Engineer: The target is a PEP-CTERM sorting domain-containing protein from Burkholderiales.

Target sequence: MTFKHTFLAAVLATTALWAQAQTVSVTGPATPITVGDTFTLDIVGTDFIDKIFGGGYNISFDATKLSLASITRPAFWELGGPDAVIDNAAGTAIDVNFNTLNARNGDFLTATLTFKAIGAGPVEVSLSDSPFWPYGNEASEAVPVSYASASFNVAAVPEPESLAMLLAGLGVFAALRQRRHQG

Starting minibinder: MDEEKMEKLAKILELWLRSHKLTDAGEEAFDEDSPNYKKALEYLSENFPGFVEDPEDVKEAIRLAFEMVKEKQ

Computed backbone of the complex, before any changes:
């Protein structure tokens, strides 16, 4: 491998690393969601190569279907920071942030969101950069982060006829399970 | 304050100052009486309670952060 080839590979690896590394993702709900439910979504960092002292992001969600009640940092982010600005009319949380003296790489929880489902239908909870809260590494440099959203459905409250069909379906399922077990 | 912790705080603050454009004045020398120094001090005391426990450590972290800004110019 020539010096030029090695140098170019190192530059490309650094660029590819930034493009492919360090993701901050909204984790989908653990269970199906129905209107009226209170539930949580975790926002997690994954595959962080550089250790970071902290970071932040903005959150967007469908305000007609979700209401954001709170944002909780795990205790690891002991420096804290100002509260994010939650605007449930706009469906945003601005400048979610988290900070520590104990810089961390790899995988970590950044925050847990507590939502209430207020309308039925498909929803997406998405993330974007907060210009005021870059992800700073141990060299005091901002590292690029890729974001991944969560998409899920909020089910309507069952009507009496829908409940009857659900119970009938459970009966068929149980019968089929019994056939399989006996076979 | 532990020197290692002081350097970490200064690194966090240096990036924060740049992100909030408190270093974009460019030609303003570091001075404890400068508007940008006072803004940094106010922000840290309001937003990082654990950082504020010793005001002299806060001042030193700010001084170190501005030195880092100068070195990166």
């Amino acid at each position: 491998m020539t010096f030029k080839h090695t140098f170019l590979a190192a530059v490309l690896a650094t660029t590819a690393l930034w493009a492919q590394a360090q993701t901050v993702s909204v984790t989908g709900p653990a269970t199906p969601i129905t209107v009226g439910d209170t539930f949580t979504l975790d926002i997690v960092g994954t595959d962080f190569i550089d250790k970071i002292f902290g970071g932040g992001y903005n959150i967007s969600f469908d305000a007609t279907k979700l209401s954001l009640a709170s944002i909780t940092r795990p205790a690891f982010w002991e420096l804290g920071g100002p509260d994010a600005v939650i605007d449930n009319a706009a469906g945003t949380a601005i400048d979610v942030n988290f900070n520590t003296l104990n810089a961390r790489n790899g995988d970590f929880l950044t925050a847990t969101l507590t939502f209430k489902a207020i309308g039925a239908g498909p929803v997406e909870v998405s993330l974007s950069d907060s210009p005021f809260w870059p992800y700073g590494n141990e060299a005091s440099e901002a590292v690029p982060v890729s974001y991944a959203s969560a998409s899920f459905n909020v089910a309507a409250v069952p009507e009496p006829e829908s409940l009857a069909m659900l119970l009938a379906g459970l009966g068929v399922f149980a019968a089929l399970r019994q056939r399989r077990h006996q076979g | 304050m532990d020197e290692e912790k002081m350097e970490k705080l200064a690194k966090i603050l240096e990036l924060w100052l740049r992100s909030h454009k408190l270093t974009d004045a460019g030609e303003e020398a570091f001075d404890e009486d400068s508007p940008n120094y006072k803004k940094a001090l106010e922000y840290l005391s309001e937003n990082f309670p654990g950082f504020v426990e010793d005001p002299e450590d806060v001042k030193e972290a700010i001084r170190l952060a501005f030195e880092m800004v100068k070195e990166k110019q």

Analyst: Every structure and outcome here is a computed prediction, not a measurement.

Engineer: Tell me plainly whether arginine in place of Lys8, in the binder's first helix, is predicted to help or harm binding.

Analyst: It harms predicted binding badly. Lys8 rests against the target's Phe53 and Leu101, and with arginine no reliable pose emerges. Its broader tip may not fit there. The starting design remains the template, the best so far.

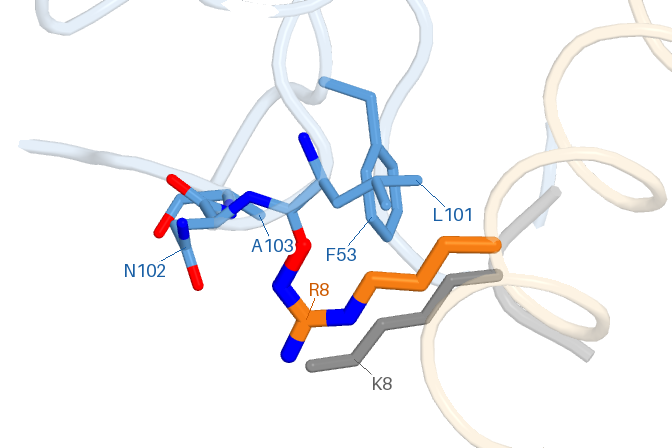
Arginine in place of Lys8 near target Phe53 and Leu101, with the old side chain gray, the new one orange and target residues blue. Dashes in these pictures mark polar contacts in a single prediction; the text counts only contacts that most of the models share.

Engineer: Is the interaction likely to be reinforced by histidine in place of Lys11 in helix 1, plus glutamine in place of Met68 and methionine in place of Lys72 in helix 4?

Analyst: No, its strength is likely unchanged, so the template stays. In a different pose, His11 still meets target Phe53, Gln68 meets Ser140, and Met72 lies along Pro134, Gly136, Ser140 and Glu141. That packing may offset losing both lysines' hydrogen bonds.

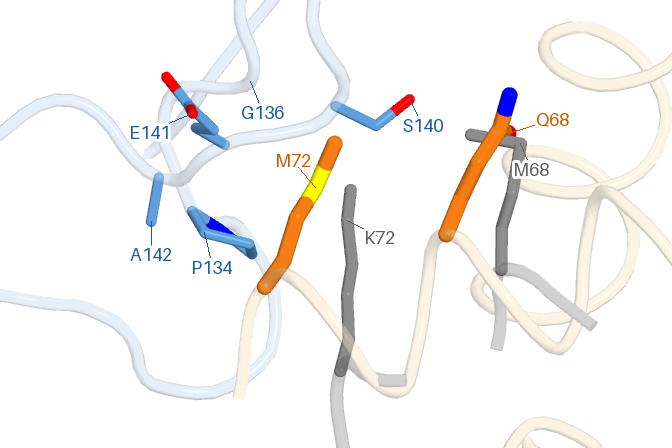
Methionine in place of Lys72 and glutamine in place of Met68 near target Pro134 and Ser140, with the old binder overlaid on the new pose.

Engineer: Is tyrosine in place of Phe48, in the loop after helix 2, bad news for binding?

Analyst: No, the prediction is neutral, and the template stands. Tyrosine keeps contact with target Gly80, Gly81 and Trp133, while losing Leu79 and Asn99 apparently costs little.

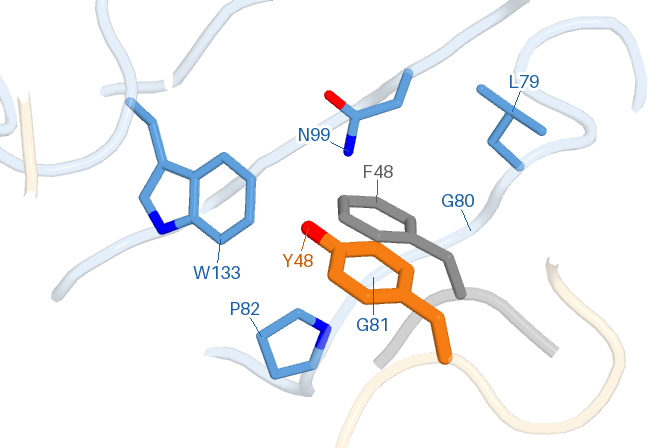
Tyrosine in place of Phe48 near target Gly80, Gly81 and Trp133.

Engineer: Would a variant with proline in place of Arg18, valine in place of Asn47 and glutamine in place of Phe48 outcompete the template?

Analyst: No, plausibly it would lose heavily, and it has no dependable pose. In the template, Arg18 hydrogen-bonds to target Ser140, Asn47 pairs backbones with Gly81, and Phe48 packs alongside. Proline could disrupt helix 1, but this step cannot separate the swaps.

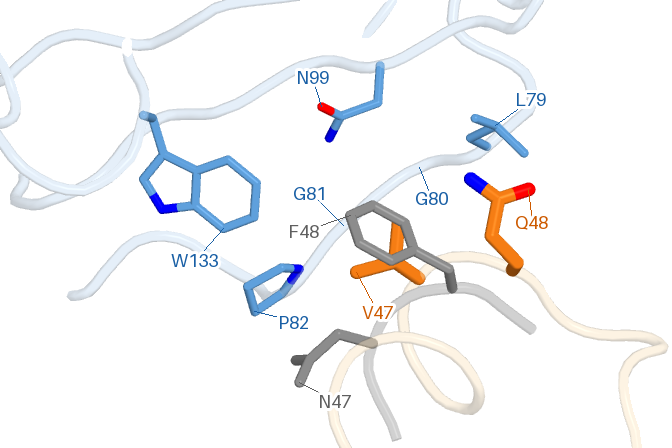
Glutamine in place of Phe48 and valine in place of Asn47 near target Gly81 and Pro82, overlaid on the earlier pose.

Engineer: Does glutamine in place of Trp16, in helix 1, make a better binder than the template?

Analyst: Yes, it is predicted to be better, and becomes the template. Both residues only graze target Phe132 and Trp133. Elsewhere, binder Phe51 gains contact with target Leu101, while binder Lys11 stops packing against Ser140. Shedding a bulky, little-used ring may let the binder settle better.

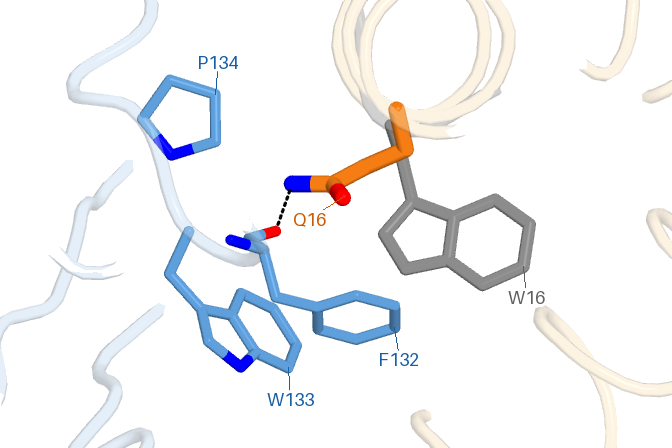
Glutamine in place of Trp16 near target Phe132, Trp133 and Pro134.

Engineer: How should alanine in place of Ser19 with arginine in place of His20, both in helix 1, rank against the template?

Analyst: Above it in predicted binding, so both carry forward. Alanine's methyl sits against target Pro134, which serine only brushed. Arg20 keeps histidine's packing against target Phe132 and adds a hydrogen bond to its backbone, while binder Gln16 now meets Trp133. Either swap could be responsible.

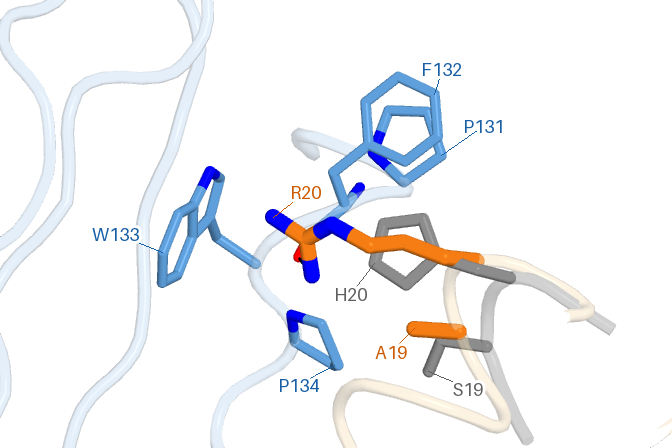
Alanine in place of Ser19 and arginine in place of His20 near target Phe132 and Pro134.

Engineer: Does aspartate in place of Glu14, with alanine in place of Val58, help or harm binding?

Analyst: Neither, really, by prediction, so neither is kept. The shorter acid still reaches target Ser140, and position 58, in helix 4, has no lasting target contact either way.

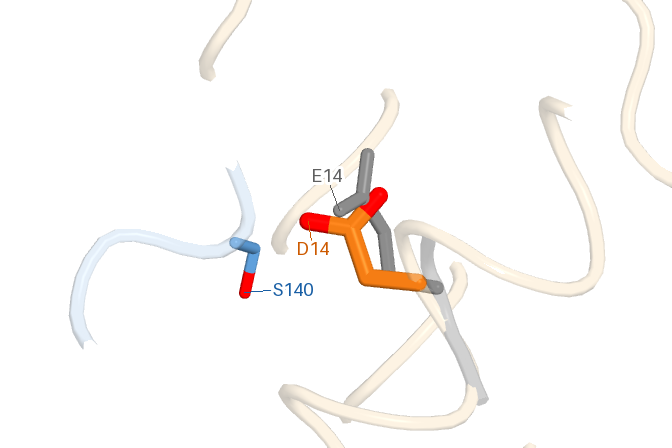
Aspartate in place of Glu14 near target Ser140.

Engineer: Are glycine in place of Leu15 and tyrosine in place of Phe48 likely to reinforce the interaction?

Analyst: No, they likely undermine it. Leu15 covers target Pro134 and Ser140, whereas glycine hardly reaches Pro134, and binder Arg18 loses its bond to Ser140. Tyr48 trades target Leu79 and Asn99 for Pro82 and Trp133. Tyrosine alone was neutral earlier, so suspicion falls on glycine, which removes packing and can loosen a helix.

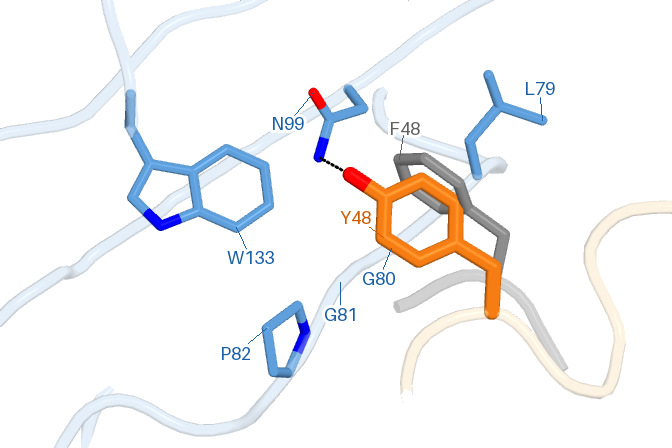
Tyrosine in place of Phe48 near target Gly81, Pro82 and Trp133.

Engineer: Is it bad news to put methionine in place of Lys8, isoleucine in place of Leu9, glutamate in place of Gln16 and lysine in place of Arg20?

Analyst: Yes, predicted binding suffers severely, with no trustworthy pose. These helix 1 swaps alter residues facing both the target's Phe53 and Leu101 patch and its Phe132 and Trp133 loop. Losing Lys8 is a plausible cause, given the first step, but is not isolated here.

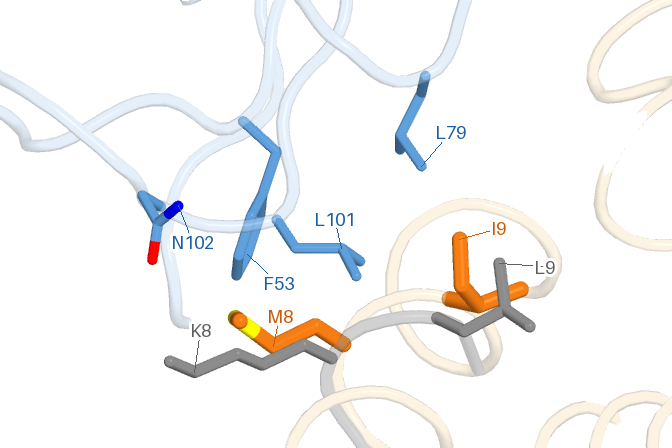
Methionine in place of Lys8 and isoleucine in place of Leu9 near target Phe53, Leu79 and Leu101.

Engineer: Would leucine in place of Ala19 let the binder outcompete the template?

Analyst: No, plausibly it would lose. Leu19 still touches target Pro134, but binder Leu15 no longer does. The larger side chain may crowd out its neighbour one helical turn away.

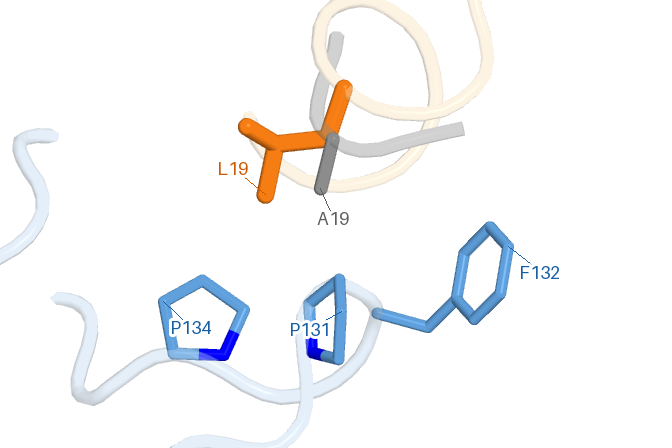
Leucine in place of Ala19 near target Pro131, Phe132 and Pro134.

Engineer: Is the version with glutamine in place of Phe48 a better binder?

Analyst: No, they are predicted to be on par, so Phe48 stays. Glutamine only skims target Leu79, Gly81 and Asn99, where the ring packed, while binder Lys11 regains packing against Ser140. The ring seems dispensable in this template.

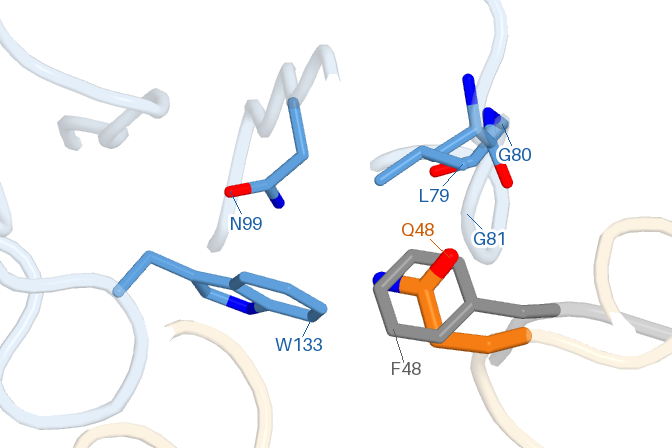
Glutamine in place of Phe48 near target Leu79, Gly81 and Asn99.

Engineer: Where should methionine in place of Leu9, in helix 1, rank?

Analyst: Level with the template in predicted binding, so it is not adopted. Methionine reaches target Leu101, which leucine scarcely touched, and binder Leu15 gains a backbone hydrogen bond to Ser140. Binder Phe51 loses target Leu79, perhaps cancelling those gains.

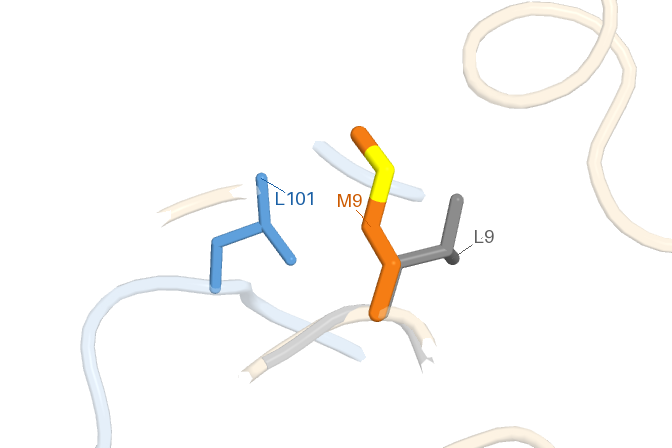
Methionine in place of Leu9 near target Leu101.

Engineer: Tell me whether arginine in place of Lys11, aspartate in place of Asn47 and tyrosine in place of Phe48 help or harm.

Analyst: Neither, in the prediction, and the template holds. Arg11 keeps the backbone bond to target Ser140 but loses Phe53 and Glu138. Tyr48 gives up target Leu79 and Gly81, yet both it and Asp47 pick up Trp133, which may compensate.

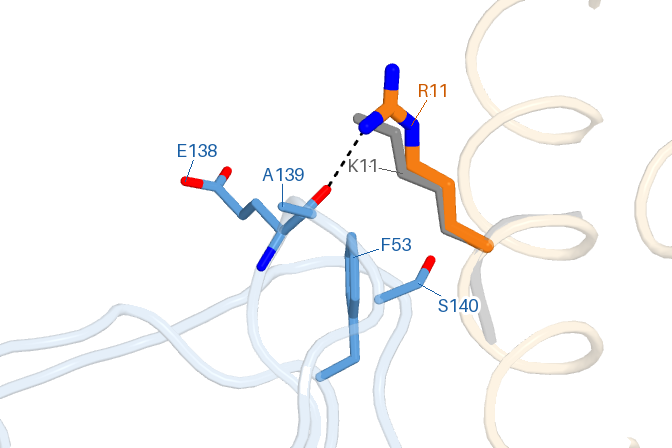
Arginine in place of Lys11 near target Phe53, Glu138 and Ser140.

Engineer: Is the interaction likely to be reinforced by methionine in place of Leu9, with phenylalanine in place of Tyr43 and alanine in place of Asn47 in helix 2?

Analyst: Yes, likely reinforced, and this becomes the template. Met9 spans target Leu79 and Leu101, Phe43 lies against Trp133 where tyrosine only grazed it, and Ala47 retains Pro82. Less polar side chains may suit these nonpolar surfaces. Methionine alone was neutral, so the gain probably involves the helix 2 swaps.

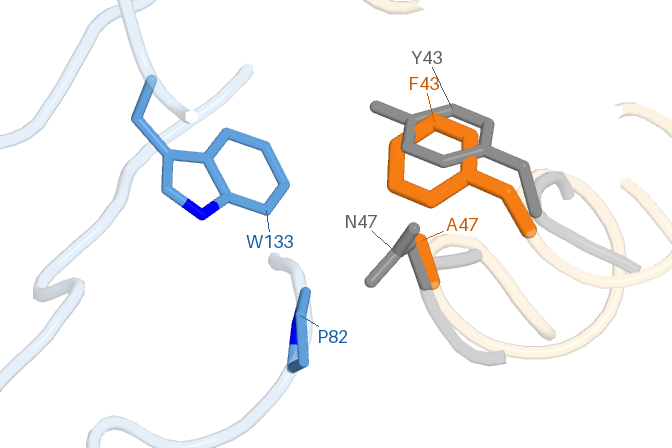
Alanine in place of Asn47 and phenylalanine in place of Tyr43 near target Pro82 and Trp133.

Engineer: Are tryptophan in place of Met9, methionine in place of Leu15 and asparagine in place of Phe48 bad news?

Analyst: Yes, modelled binding suffers. Trp9 has only glancing contact with target Leu79 and Leu101, Asn48 loses the ring's packing, and binder Ala47 leaves Pro82. Met15 reaches further along the target, to Glu141 and Ala142, but loses the backbone bond to Ser140. No single swap can be blamed.

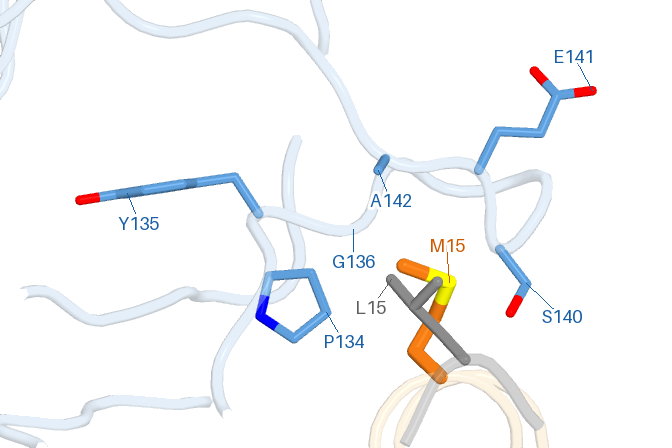
Methionine in place of Leu15 near target Pro134, Ser140, Glu141 and Ala142.

Engineer: Would a variant with isoleucine in place of Lys8 and tyrosine in place of both Arg18 and Arg20 outcompete the template?

Analyst: No, plausibly it would lose by a wide margin. Ile8 still meets target Phe53 and Leu101, and Tyr20 meets Phe132. But both arginines' hydrogen bonds to the target backbone vanish, as does Arg18's salt bridge to Glu141. Packing apparently cannot replace those links, and losing positive charge may matter too.

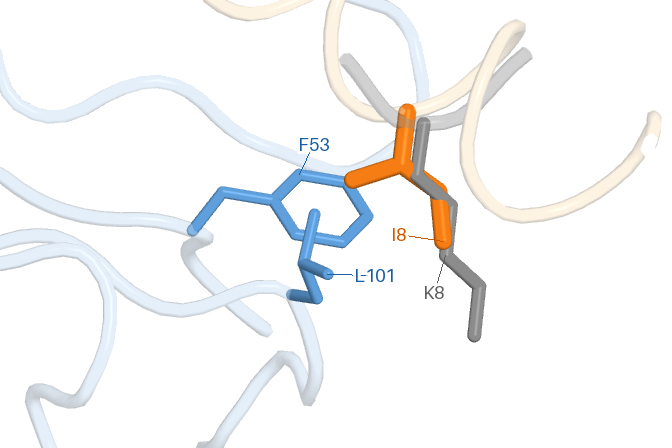
Isoleucine in place of Lys8 near target Phe53 and Leu101.

Engineer: Does isoleucine in place of Thr23, in the loop after helix 1, give a better binder?

Analyst: No, it is predicted to be far poorer, with no convincing pose. Thr23 makes no consistent target contact, so the contacts don't explain this. It might support the binder's own fold.

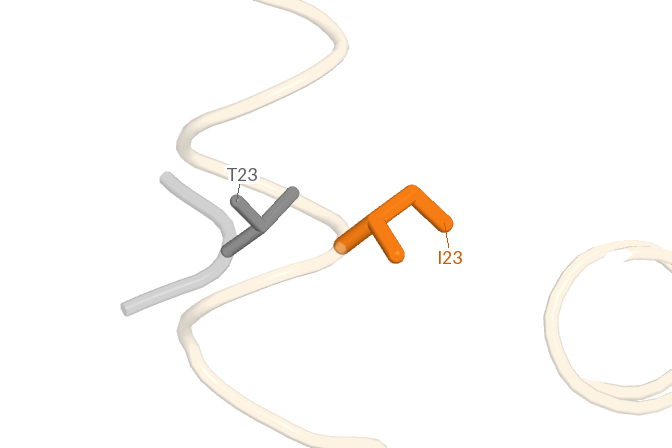
Isoleucine in place of Thr23, overlaid on the earlier pose, with no target residue close enough to draw.

Engineer: How should a variant rank with valine in place of Leu15, tyrosine in place of Phe48, aspartate in place of Glu56 and alanine in place of Val58?

Analyst: Above the template in predicted binding, and it takes over. Val15 loses leucine's backbone bond but nestles against target Pro134, Gly136 and Ser140. Tyr48 loses target Trp133 but hydrogen-bonds to Asn99, as binder Gln16 now does. Binder Ile12 and Glu14 add packing, while positions 56 and 58 stay off the interface. Compact packing and new polar bonds may both help, though no swap is isolated.

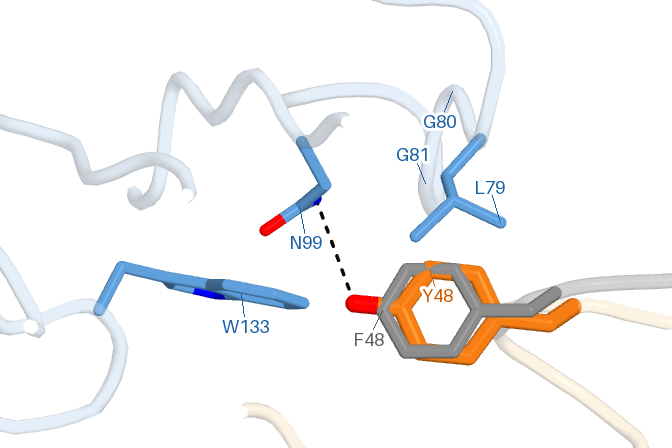
Tyrosine in place of Phe48 near target Leu79, Gly81 and Asn99.

Engineer: Which design is best overall?

Analyst: That one, with a confidently modelled interface and far better predicted binding than the start: MDEEKMEKMAKILEVQLRARKLTDAGEEAFDEDSPNYKKALEFLSEAYPGFVEDPDDAKEAIRLAFEMVKEKQ

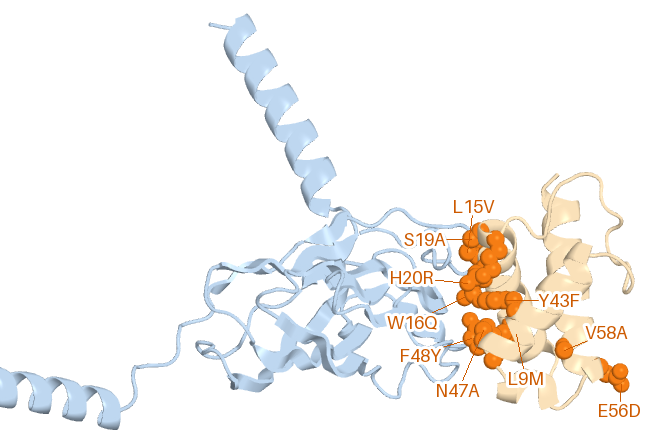
The whole final complex, with the target pale blue, the binder pale orange and side chains that differ from the start as orange spheres.

Engineer: What does this target want from a binder?

Analyst: The predictions favor a first helix that covers two nonpolar patches. Around target Phe53, Leu79 and Leu101, they favor long lysines at binder positions 8 and 11, flexible Met9 and hydrophobic Ile12. Around target Pro134, they favor valine or leucine at 15 and small alanine at 19. From helix 2, nonpolar Phe43 and Ala47 cover target Trp133 and Pro82.

They also favor hydrogen-bond donors: binder Arg20, Lys11 and Lys72 reach the target's loop backbone, while Gln16 and Tyr48 meet its Asn99, although position 48 tolerates some variety. Most retained swaps came in groups, so their individual worth is uncertain.

The predictions argue against arginine at 8, tryptophan at 16, leucine at 19 and isoleucine at 23. More tentatively, from combined swaps, they disfavor other replacements of Lys8, glycine or proline within helix 1, and giving up the arginines at 18 and 20.